Tuning a nanobody against the sigma factor SigI

A surface of small, greasy side chains is awkward to grip: a binder has to fit its low relief closely without burying nearby polar groups unpartnered. That was the problem posed by this site on the RNA polymerase sigma factor SigI from Mycobacteriaceae, where strands rich in alanine, valine and leucine lay among scattered charges and exposed backbone.

Target sequence: MAGAAPAAVGVDAAEHRQVTDAFITACANGDLAALASVLDPSVWGVGTVLTDPALRQVNHGRHDVATNLLRYLGPGATVVSAAEPVLLAYDRRRLFAVVVLTIRDGLVLKIEATADPSARTQ

Starting nanobody: QVQLVESGGGLVQAGGSLRLSCAASGSISSIIIMGWYRQAPGKERELVAAIVTRSGGTYYADSVKGRFTISRDNAKNTVYLQMNSLKPEDTAVYYCAAIDLRKREEYWGQGTQVTVSS

Predicted structure:
């Protein structure tokens, strides 16, 4: 009885990568429906501003969170995965946000971001 | 070319404390995040705590909030994890990690064992 090739480390790791990749792709495409579909119905997000850490914004629910995410991470930004679950967001080659995802049951439950809005060009 | 040297792991009784250290050397000017991951037997590696080097902003896993504190000594390029009120479920190999802005590279220490006995 020959065994199959060794599976990847744990099923949860592969699932987390799939969700993360779908999240990144939806941001790159500006696809609100696709982005919302990878968010938990109880999803929430918190963003802090690098130059004023006391300034926080909190969003709740798929629609509000997805809309806010696309405002900052949509087309024009480049979002890449780093050491899971950390994401980096670039405007051209300038890092403007660090994002940490919390994934549960195959969906994004929480998004924590530290942003430097002055790093974006306009 | 970043080297991460970890220290401070060991065996401790539940309720006890440990302080982990991670000294970074080499081409460290472009490191934007340093942090601690852990992996227990049979489990996936998980992010425990992280610090953004320029802002000092911190992240903690929910399971360690209020018990663990990450800090950074800029003069020594060293990151610390103060672990208080340790529980048997905190038993794991703890890895220091650094994320480089320019090369989009991850650097990892060799890991240090933390064992919490009841």
């Amino acid at each position: 009885m020959a065994g199959a090739a060794p599976a990847a480390v744990g099923v949860d790791a592969a699932e987390h990568r799939q969700v993360t990749d779908a999240f990144i792709t939806a941001c790159a495409n500006g696809d609100l429906a696709a982005l919302a579909s990878v968010l938990d119905p109880s999803v929430w997000g918190v963003g802090t501003v690098l130059t004023d850490p006391a300034l926080r914004q909190v969003n709740h629910g798929r629609h509000d969170v997805a809309t806010n995410l696309l405002r900052y991470l949509g087309p024009g930004a480049t979002v890449v995965s780093a050491a899971e679950p950390v994401l980096l967001a670039y405007d051209r080659r300038r890092l403007f946000a660090v994002v940490v995802l919390t994934i549960r049951d195959g969906l994004v439950l929480k998004i924590e971001a530290t942003a430097d809005p002055s790093a974006r060009t306009q | 070319q970043v080297q991460l040297v970890e220290s401070g792991g060991g065996l401790v009784q539940a309720g006890g404390s440990l302080r982990l250290s991670c000294a970074a050397s080499g081409s460290i000017s472009s490191i934007i995040i340093m942090g601690w991951y852990r992996q227990a037997p049979g489990k996936e590696r998980e992010l425990v705590a992280a610090i953004v080097t320029r802002s000092g902003g911190t992240y903690y896993a929910d399971s360690v909030k209020g018990r663990f504190t990450i800090s950074r000594d800029n003069a020594k390029n060293t990151v610390y994890l103060q672990m208080n009120s340790l529980k048997p479920e905190d038993t794991a190999v703890y890895y220091c990690a650094a994320i480089d802005l320019r090369k989009r590279e991850e650097y990892w220490g060799q890991g240090t064992q933390v064992t919490v006995s009841s």

All structures here were predicted, and all effects on binding were computed from those models rather than measured. Numbering runs sequentially along each chain and follows no antibody scheme.

The nanobody began with all three binding loops on the target, chiefly through its Ile32 and Ile33 in CDR1, Tyr59 in CDR2, and Ile99, Leu101 and Glu106 in CDR3. In its framework, Tyr37 hydrogen-bonded to the backbone of target Ala83 and Glu84, and Asp62 formed a salt bridge with target Lys110. Each variant was made from the best design so far, called the template, and every replacement was in the binder.

1. I33T/Y59E replaced Ile33, which touched target Val98, and Tyr59, which lay against target Val100 and Glu112. The pair was predicted to disfavor binding. The variant could not be placed reliably on the target, so its contacts were unknown. Both replacements traded nonpolar surface for polar groups, plausibly a poor match for two valines.

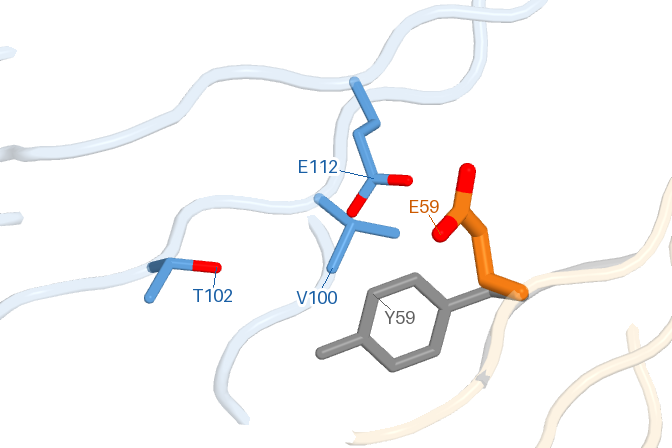
Y59E is laid onto the template's pose near target Val100 and Glu112, with the old side chain gray, the new one orange and target residues blue. Throughout, dashed lines are the polar contacts of just the one model drawn; the discussion ignores those that don't recur across predictions.

2. I32M/Y59D/I99Y altered Tyr59 along with Ile32, which touched target Leu88 and Leu95, and Ile99, which rested on target Ala82, Ala83 and Val86. Predicted binding suffered, and no trustworthy pose emerged. An aspartate near target Glu112 or a bulky ring at binder position 99 could each have been responsible.

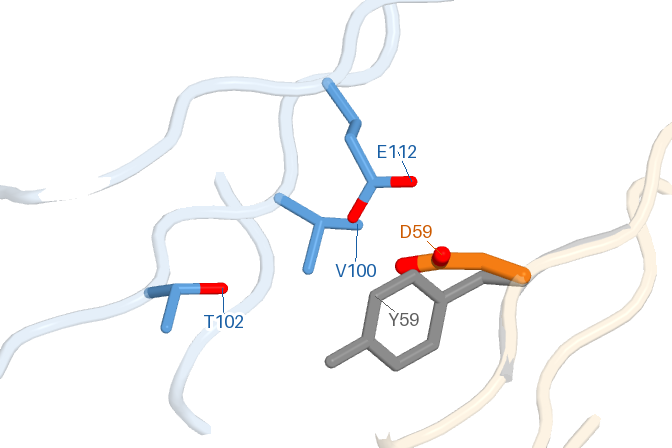
Y59D is superimposed on the template's pose beside target Val100, Thr102 and Glu112.

3. Y59R/L101W/R104F changed Tyr59 and two CDR3 residues: Leu101, which touched target Tyr90 and hydrogen-bonded to it through its own backbone, and Arg104, which touched target Val80. Once these were introduced, the nanobody became a weaker binder in the prediction. Its placement was too uncertain to suggest which replacement mattered.

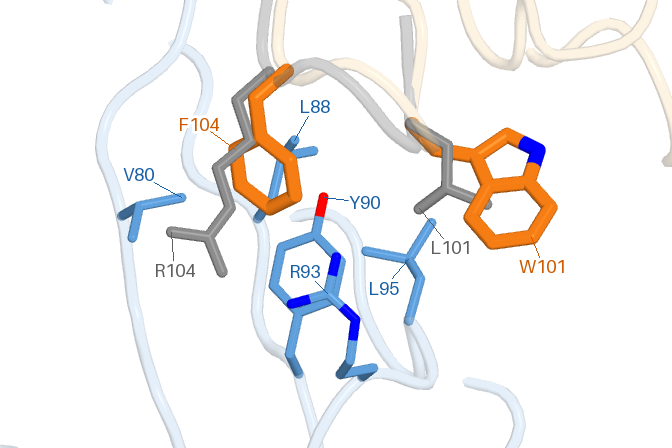
R104F and L101W are laid onto the template's pose near target Val80, Leu88, Tyr90 and Leu95.

4. E106M replaced a glutamate that touched target Ala82 and Ala83 and hydrogen-bonded to the latter's backbone. The computed verdict was that binding worsened. No dependable pose was found, but methionine is a poor hydrogen-bonding partner, so the target backbone here may have preferred a polar neighbor.

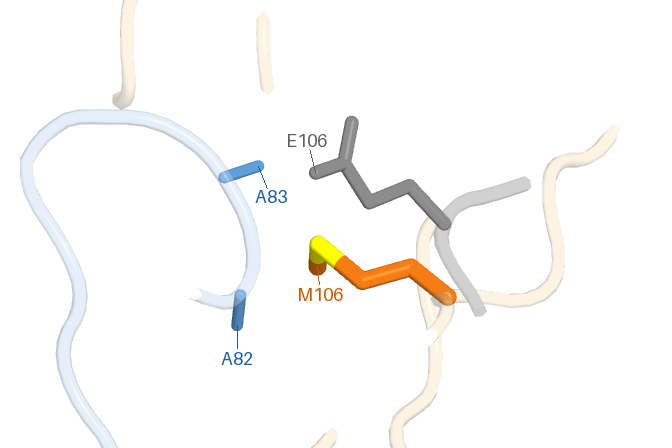
E106M is shown beside target Ala82 and Ala83.

5. I99L/L101I/R104Q altered three CDR3 contacts: Ile99 with target Ala82, Ala83 and Val86, Leu101 with target Tyr90, and Arg104 with target Val80. Set against the template, the variant's predicted binding was inferior. The model settled on no clear arrangement, leaving the cause open. Even leucine and isoleucine branch differently and need not fit the same space.

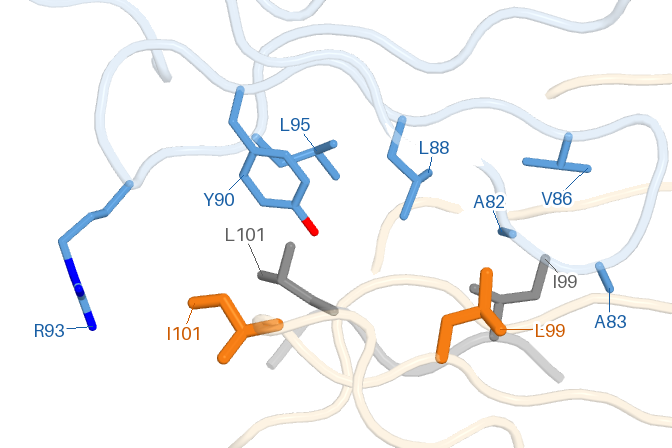
L101I and I99L appear with target Ala82, Ala83, Val86 and Tyr90.

6. Y59N put a small amide in place of the ring lying on target Val100 and Glu112. This replacement disfavored binding in the model, and the new contacts could not be established. Because it came alone and added no charge, it suggested that losing the broad tyrosine side chain was costly in itself.

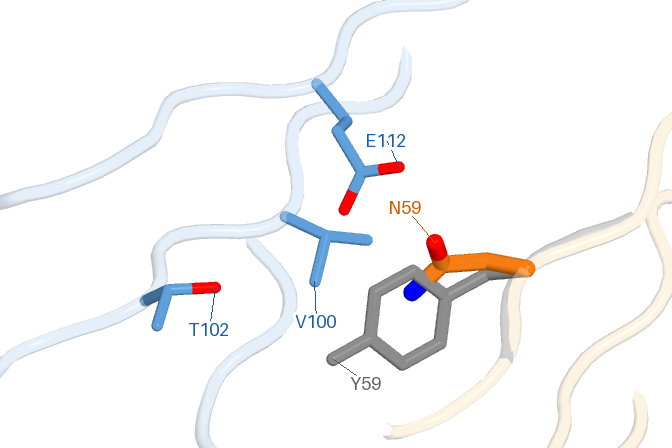
Y59N is overlaid on the template's pose near target Val100 and Glu112.

7. V52Y/L101E/E106R enlarged Val52, a CDR2 residue without a consistent contact, and changed the charge at Leu101, beside target Tyr90, and Glu106, beside target Ala82 and Ala83. Modelled binding suffered. With no reliable pose, the effects of bulk and charge could not be separated.

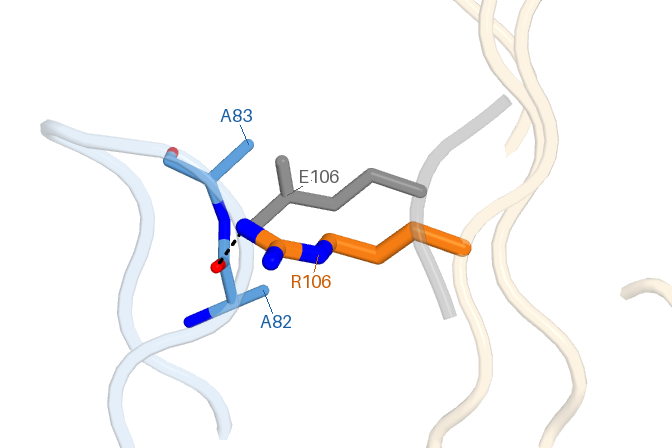
E106R is shown next to target Ala82 and Ala83.

8. L101Q replaced the leucine that both touched and hydrogen-bonded to target Tyr90. With glutamine in place, the nanobody was predicted to be a far tighter binder, and this variant became the template. Gln101 kept the backbone hydrogen bond but gave up the packing contact. Elsewhere, binder Tyr95 met target Pro6, and binder Trp108 formed a backbone-to-backbone hydrogen bond with target Gly3. A neutral polar side chain may have suited this spot, although the local contacts did not explain so large a gain.

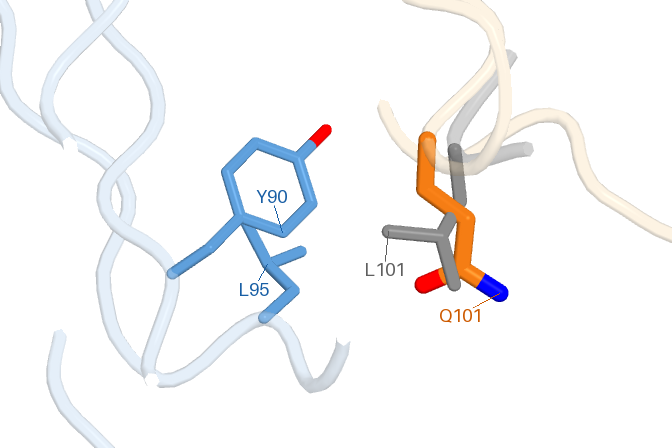
L101Q appears beside target Tyr90 and Leu95.

9. S55T/Y59R changed CDR2 at Ser55, which touched target Leu50, and Tyr59, which covered target Val100 and Glu112. The computed verdict was much worsened binding, with no secure placement. Arginine might in principle pair with that glutamate, but any such attraction apparently did not offset the cost of the two replacements.

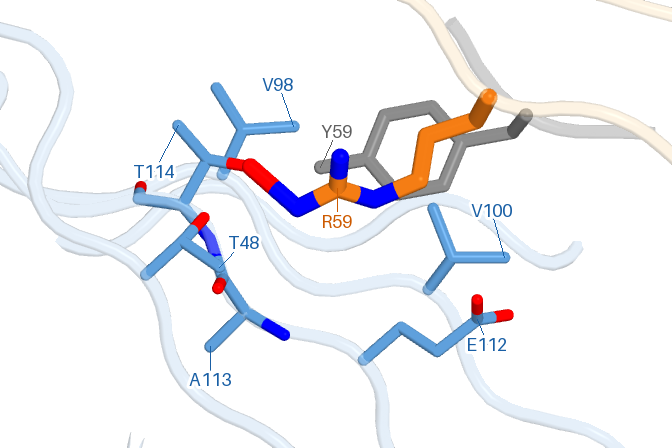
Y59R is shown among target Val98, Val100, Glu112 and Thr114.

10. I99P replaced the isoleucine seated on target Ala82, Ala83 and Val86. Compared with the template, predicted binding was far inferior. Proline touched target Ala82 and Leu88 but left Ala83 and Val86, while binder Ile32 lost its contact with target Leu88. The short, rigid ring probably could not cover the same hydrophobic patch and may have disturbed its neighbors.

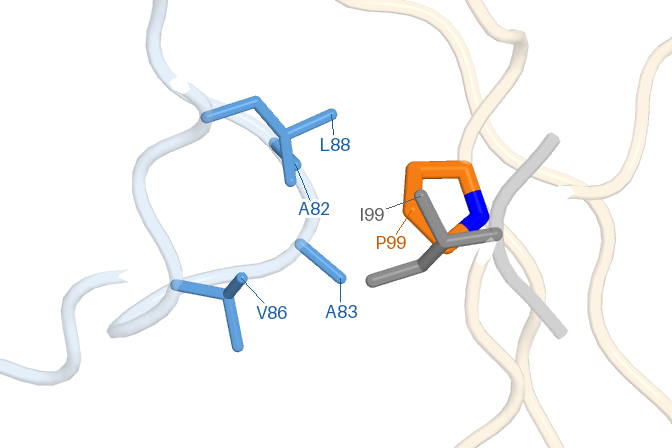
I99P appears with target Ala82, Ala83, Val86 and Leu88.

11. R54Y/E106W put aromatic rings in place of Arg54, a CDR2 residue that grazed target Leu95, and Glu106, which touched target Ala83 and bonded to its backbone. Together they strongly disfavored modelled binding. Tyr54 reached target Leu50 and Trp106 lay on target Ala82 and Ala83, but the hydrogen bond disappeared. The pose shifted, separating binder Glu44 and Arg45 from target Asp12 and Pro6. The added bulk may have been accommodated only by moving the whole nanobody.

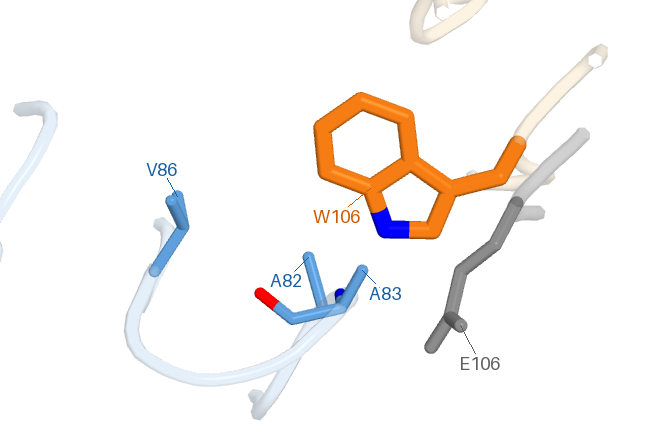
E106W is shown against target Ala82, Ala83 and Val86.

12. I99M/E106L replaced two neighbors of target Ala83: Ile99, which also touched target Ala82 and Val86, and Glu106, which bonded to the target backbone. Predicted binding suffered greatly, and the complex was too uncertain to read. Leucine's side chain cannot hydrogen-bond and methionine is more flexible than isoleucine, so either could have contributed.

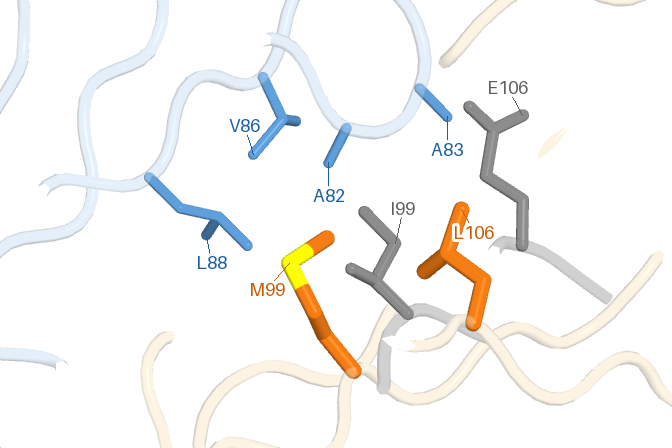
I99M and E106L appear near target Ala82, Ala83, Val86 and Leu88.

13. Y59R/I99F removed the ring facing target Val100 and Glu112 and added one where Ile99 met target Ala82, Ala83 and Val86. Once both were introduced, the nanobody was expected to be a far weaker binder. No convincing pose resulted. Both positions had already proved sensitive to single replacements, so neither could be singled out.

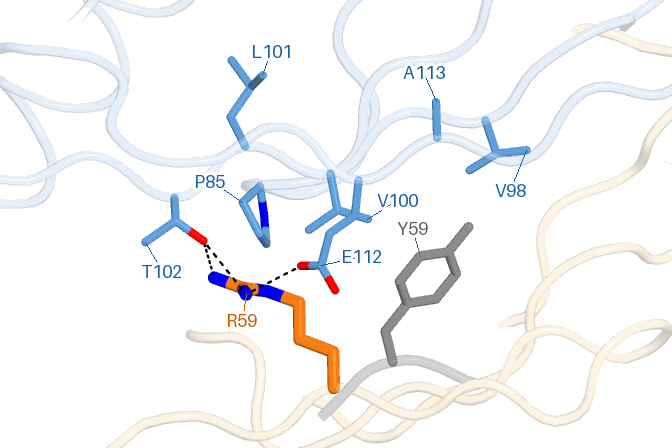
Y59R is drawn with target Val98, Val100 and Glu112.

14. K103Y replaced a CDR3 lysine that had no lasting contact with the target. The predicted verdict was steady binding, and the template was retained. Tyrosine found no regular partner either, which probably explained why so large a chemical change mattered so little.

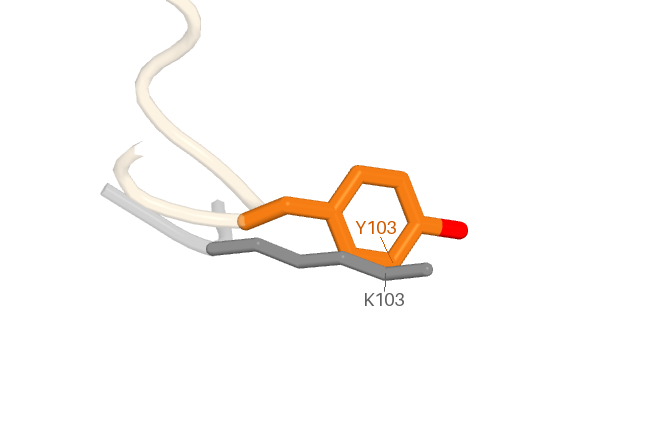
K103Y is shown with no target residue near enough to draw.

15. G57Q/Y59F gave a side chain to CDR2's Gly57, which had no stable contact, and took the hydroxyl from Tyr59, which lay on target Val100 and Glu112. Set against the template, the variant had superior predicted binding, and both replacements were carried forward. Gln57 reached target Thr114, while Phe59 kept the tyrosine's partners. The gain could have come from the added contact, the less polar ring or both.

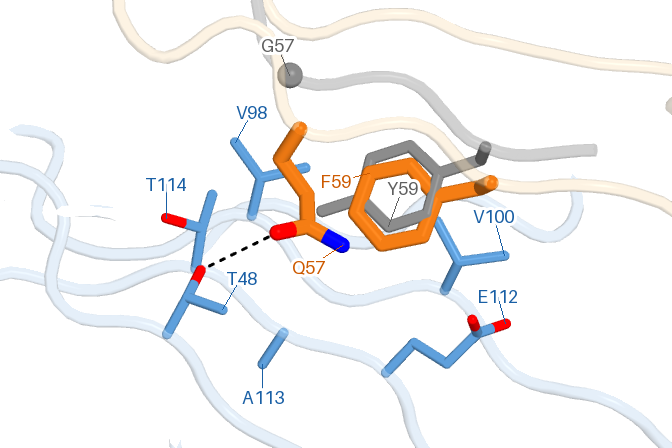
Y59F and G57Q appear with target Val100, Glu112 and Thr114.

16. I32F/R54M/I99S changed Ile32, on target Leu88 and Leu95; Arg54, then without a regular partner; and Ile99, on target Ala82, Ala83 and Val86. The combination was predicted to disfavor binding strongly. Phe32 added target Val98, but binder Ile33 lost it, and binder Gln101 picked up target Leu95. Met54 remained unengaged, and Ser99 only brushed target Ala82. Uncovering the patch beneath position 99 was a likely cost, as with proline, though it was not isolated here.

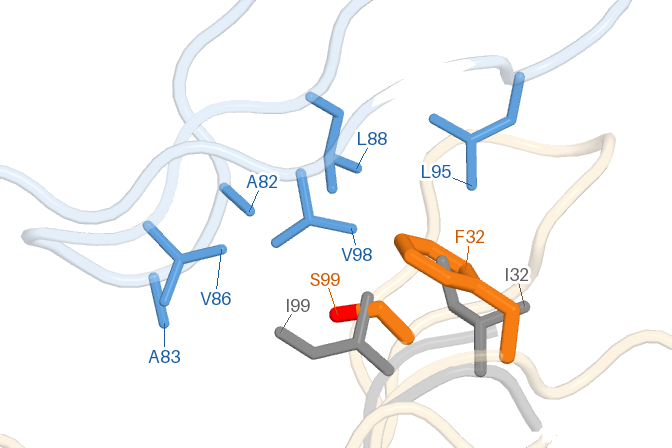
I32F and I99S are shown with target Ala82, Val86, Leu88, Leu95 and Val98.

17. F59L/Q101L exchanged the ring on target Val100 and Glu112 for leucine and reverted Gln101, whose backbone bonded to target Tyr90. Computed binding suffered severely, and no reliable structure was obtained. Undoing the favorable L101Q probably contributed, so the separate cost of leucine at binder position 59 remained unknown.

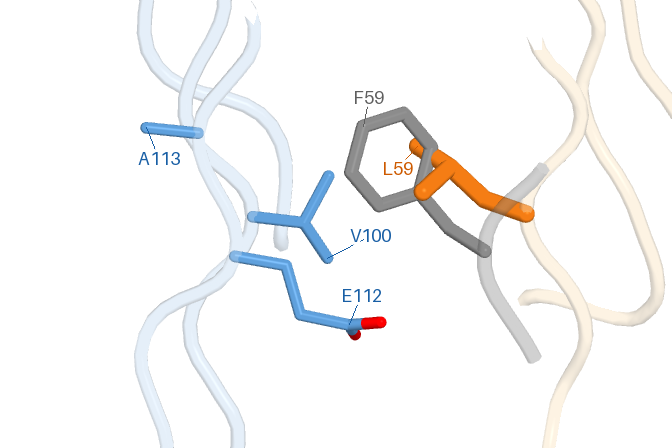
F59L appears beside target Val100, Glu112 and Ala113.

18. V52F/F59Y enlarged Val52, which skimmed target Val98 and Thr114, and returned the hydroxyl to the ring on target Val100 and Glu112. With these introduced, the nanobody was predicted to bind neither more tightly nor more weakly, and the template stayed. Phe52 touched target Val98, Val100, Ala113 and Thr114, while Tyr59 kept the same partners. Either the extra contact brought little benefit or the two replacements offset each other.

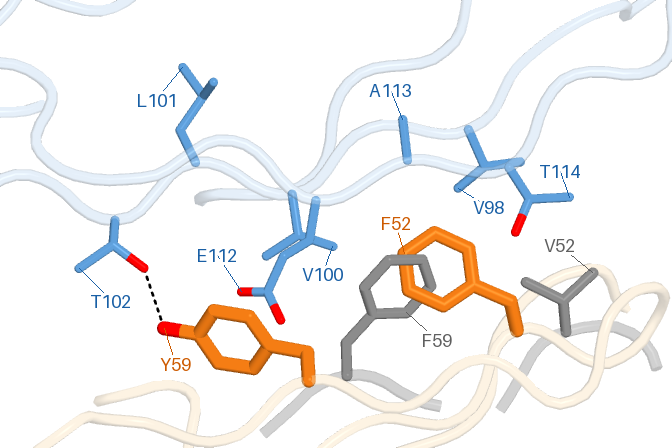
F59Y and V52F are drawn with target Val98, Val100, Glu112, Ala113 and Thr114.

19. V52T/K103Y/E106Q changed Val52, at the fringe of target Val98 and Thr114; the unengaged Lys103; and Glu106, which in this template touched target Ala83 without a hydrogen bond. The computed verdict was improved binding, and the variant became the template. Thr52 only grazed target Val98 and Tyr103 had no steady partner, whereas Gln106 kept the contact with target Ala83 and hydrogen-bonded to the backbone of target Ala82. That bond was a plausible source of the gain, particularly as K103Y alone had been neutral, but E106Q was never tested by itself.

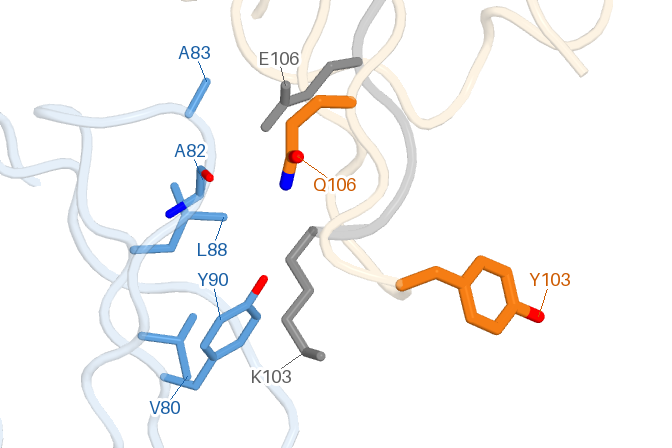
E106Q and K103Y are shown with target Val80, Ala82, Ala83 and Tyr90.

The best design overall therefore carried V52T/G57Q/Y59F/L101Q/K103Y/E106Q. Its interface was modelled with confidence, and its predicted binding was far better than that of the starting nanobody.

Final sequence: QVQLVESGGGLVQAGGSLRLSCAASGSISSIIIMGWYRQAPGKERELVAAITTRSGQTFYADSVKGRFTISRDNAKNTVYLQMNSLKPEDTAVYYCAAIDQRYREQYWGQGTQVTVSS

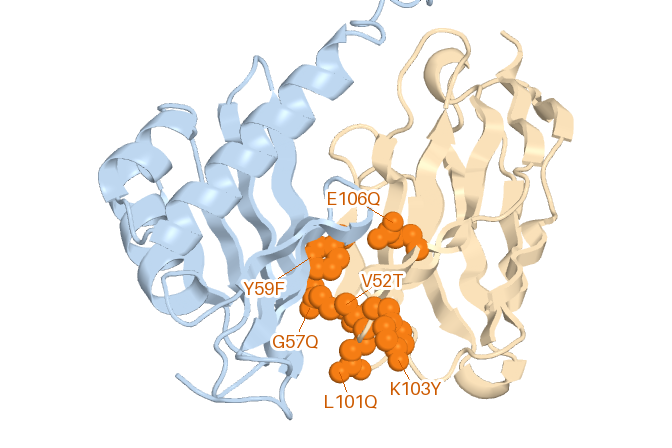
The whole final complex shows the target in pale blue and the binder in pale orange, with side chains that differ from the start as orange spheres.

The predictions favored a binder that covered the target's strands with closely fitting nonpolar side chains. At binder position 59, that meant phenylalanine or tyrosine over target Val100 and Glu112. At position 99, it meant isoleucine over target Ala82, Ala83 and Val86: every variant that replaced it lost ground, although only proline was tested alone. The binder's Ile32 and Ile33 completed this cover, while its Tyr37 hydrogen bond and Asp62 salt bridge persisted untested. In the final model, binder Arg54 also paired with target Asp116.

Beside that hydrophobic center, the predictions favored neutral amides. The evidence was clearest for binder Gln101 near target Tyr90, while Gln106 at the target's backbone and Gln57 at target Thr114 each arrived within a favorable combination. Binder positions 52 and 103 appeared more forgiving. The predictions argued against charged or smaller side chains at 59, changes of shape at 99, a return to leucine at 101, and hydrophobic or positively charged residues at 106, though several of these were tried only in combination. Added contacts alone did not reliably improve predicted binding.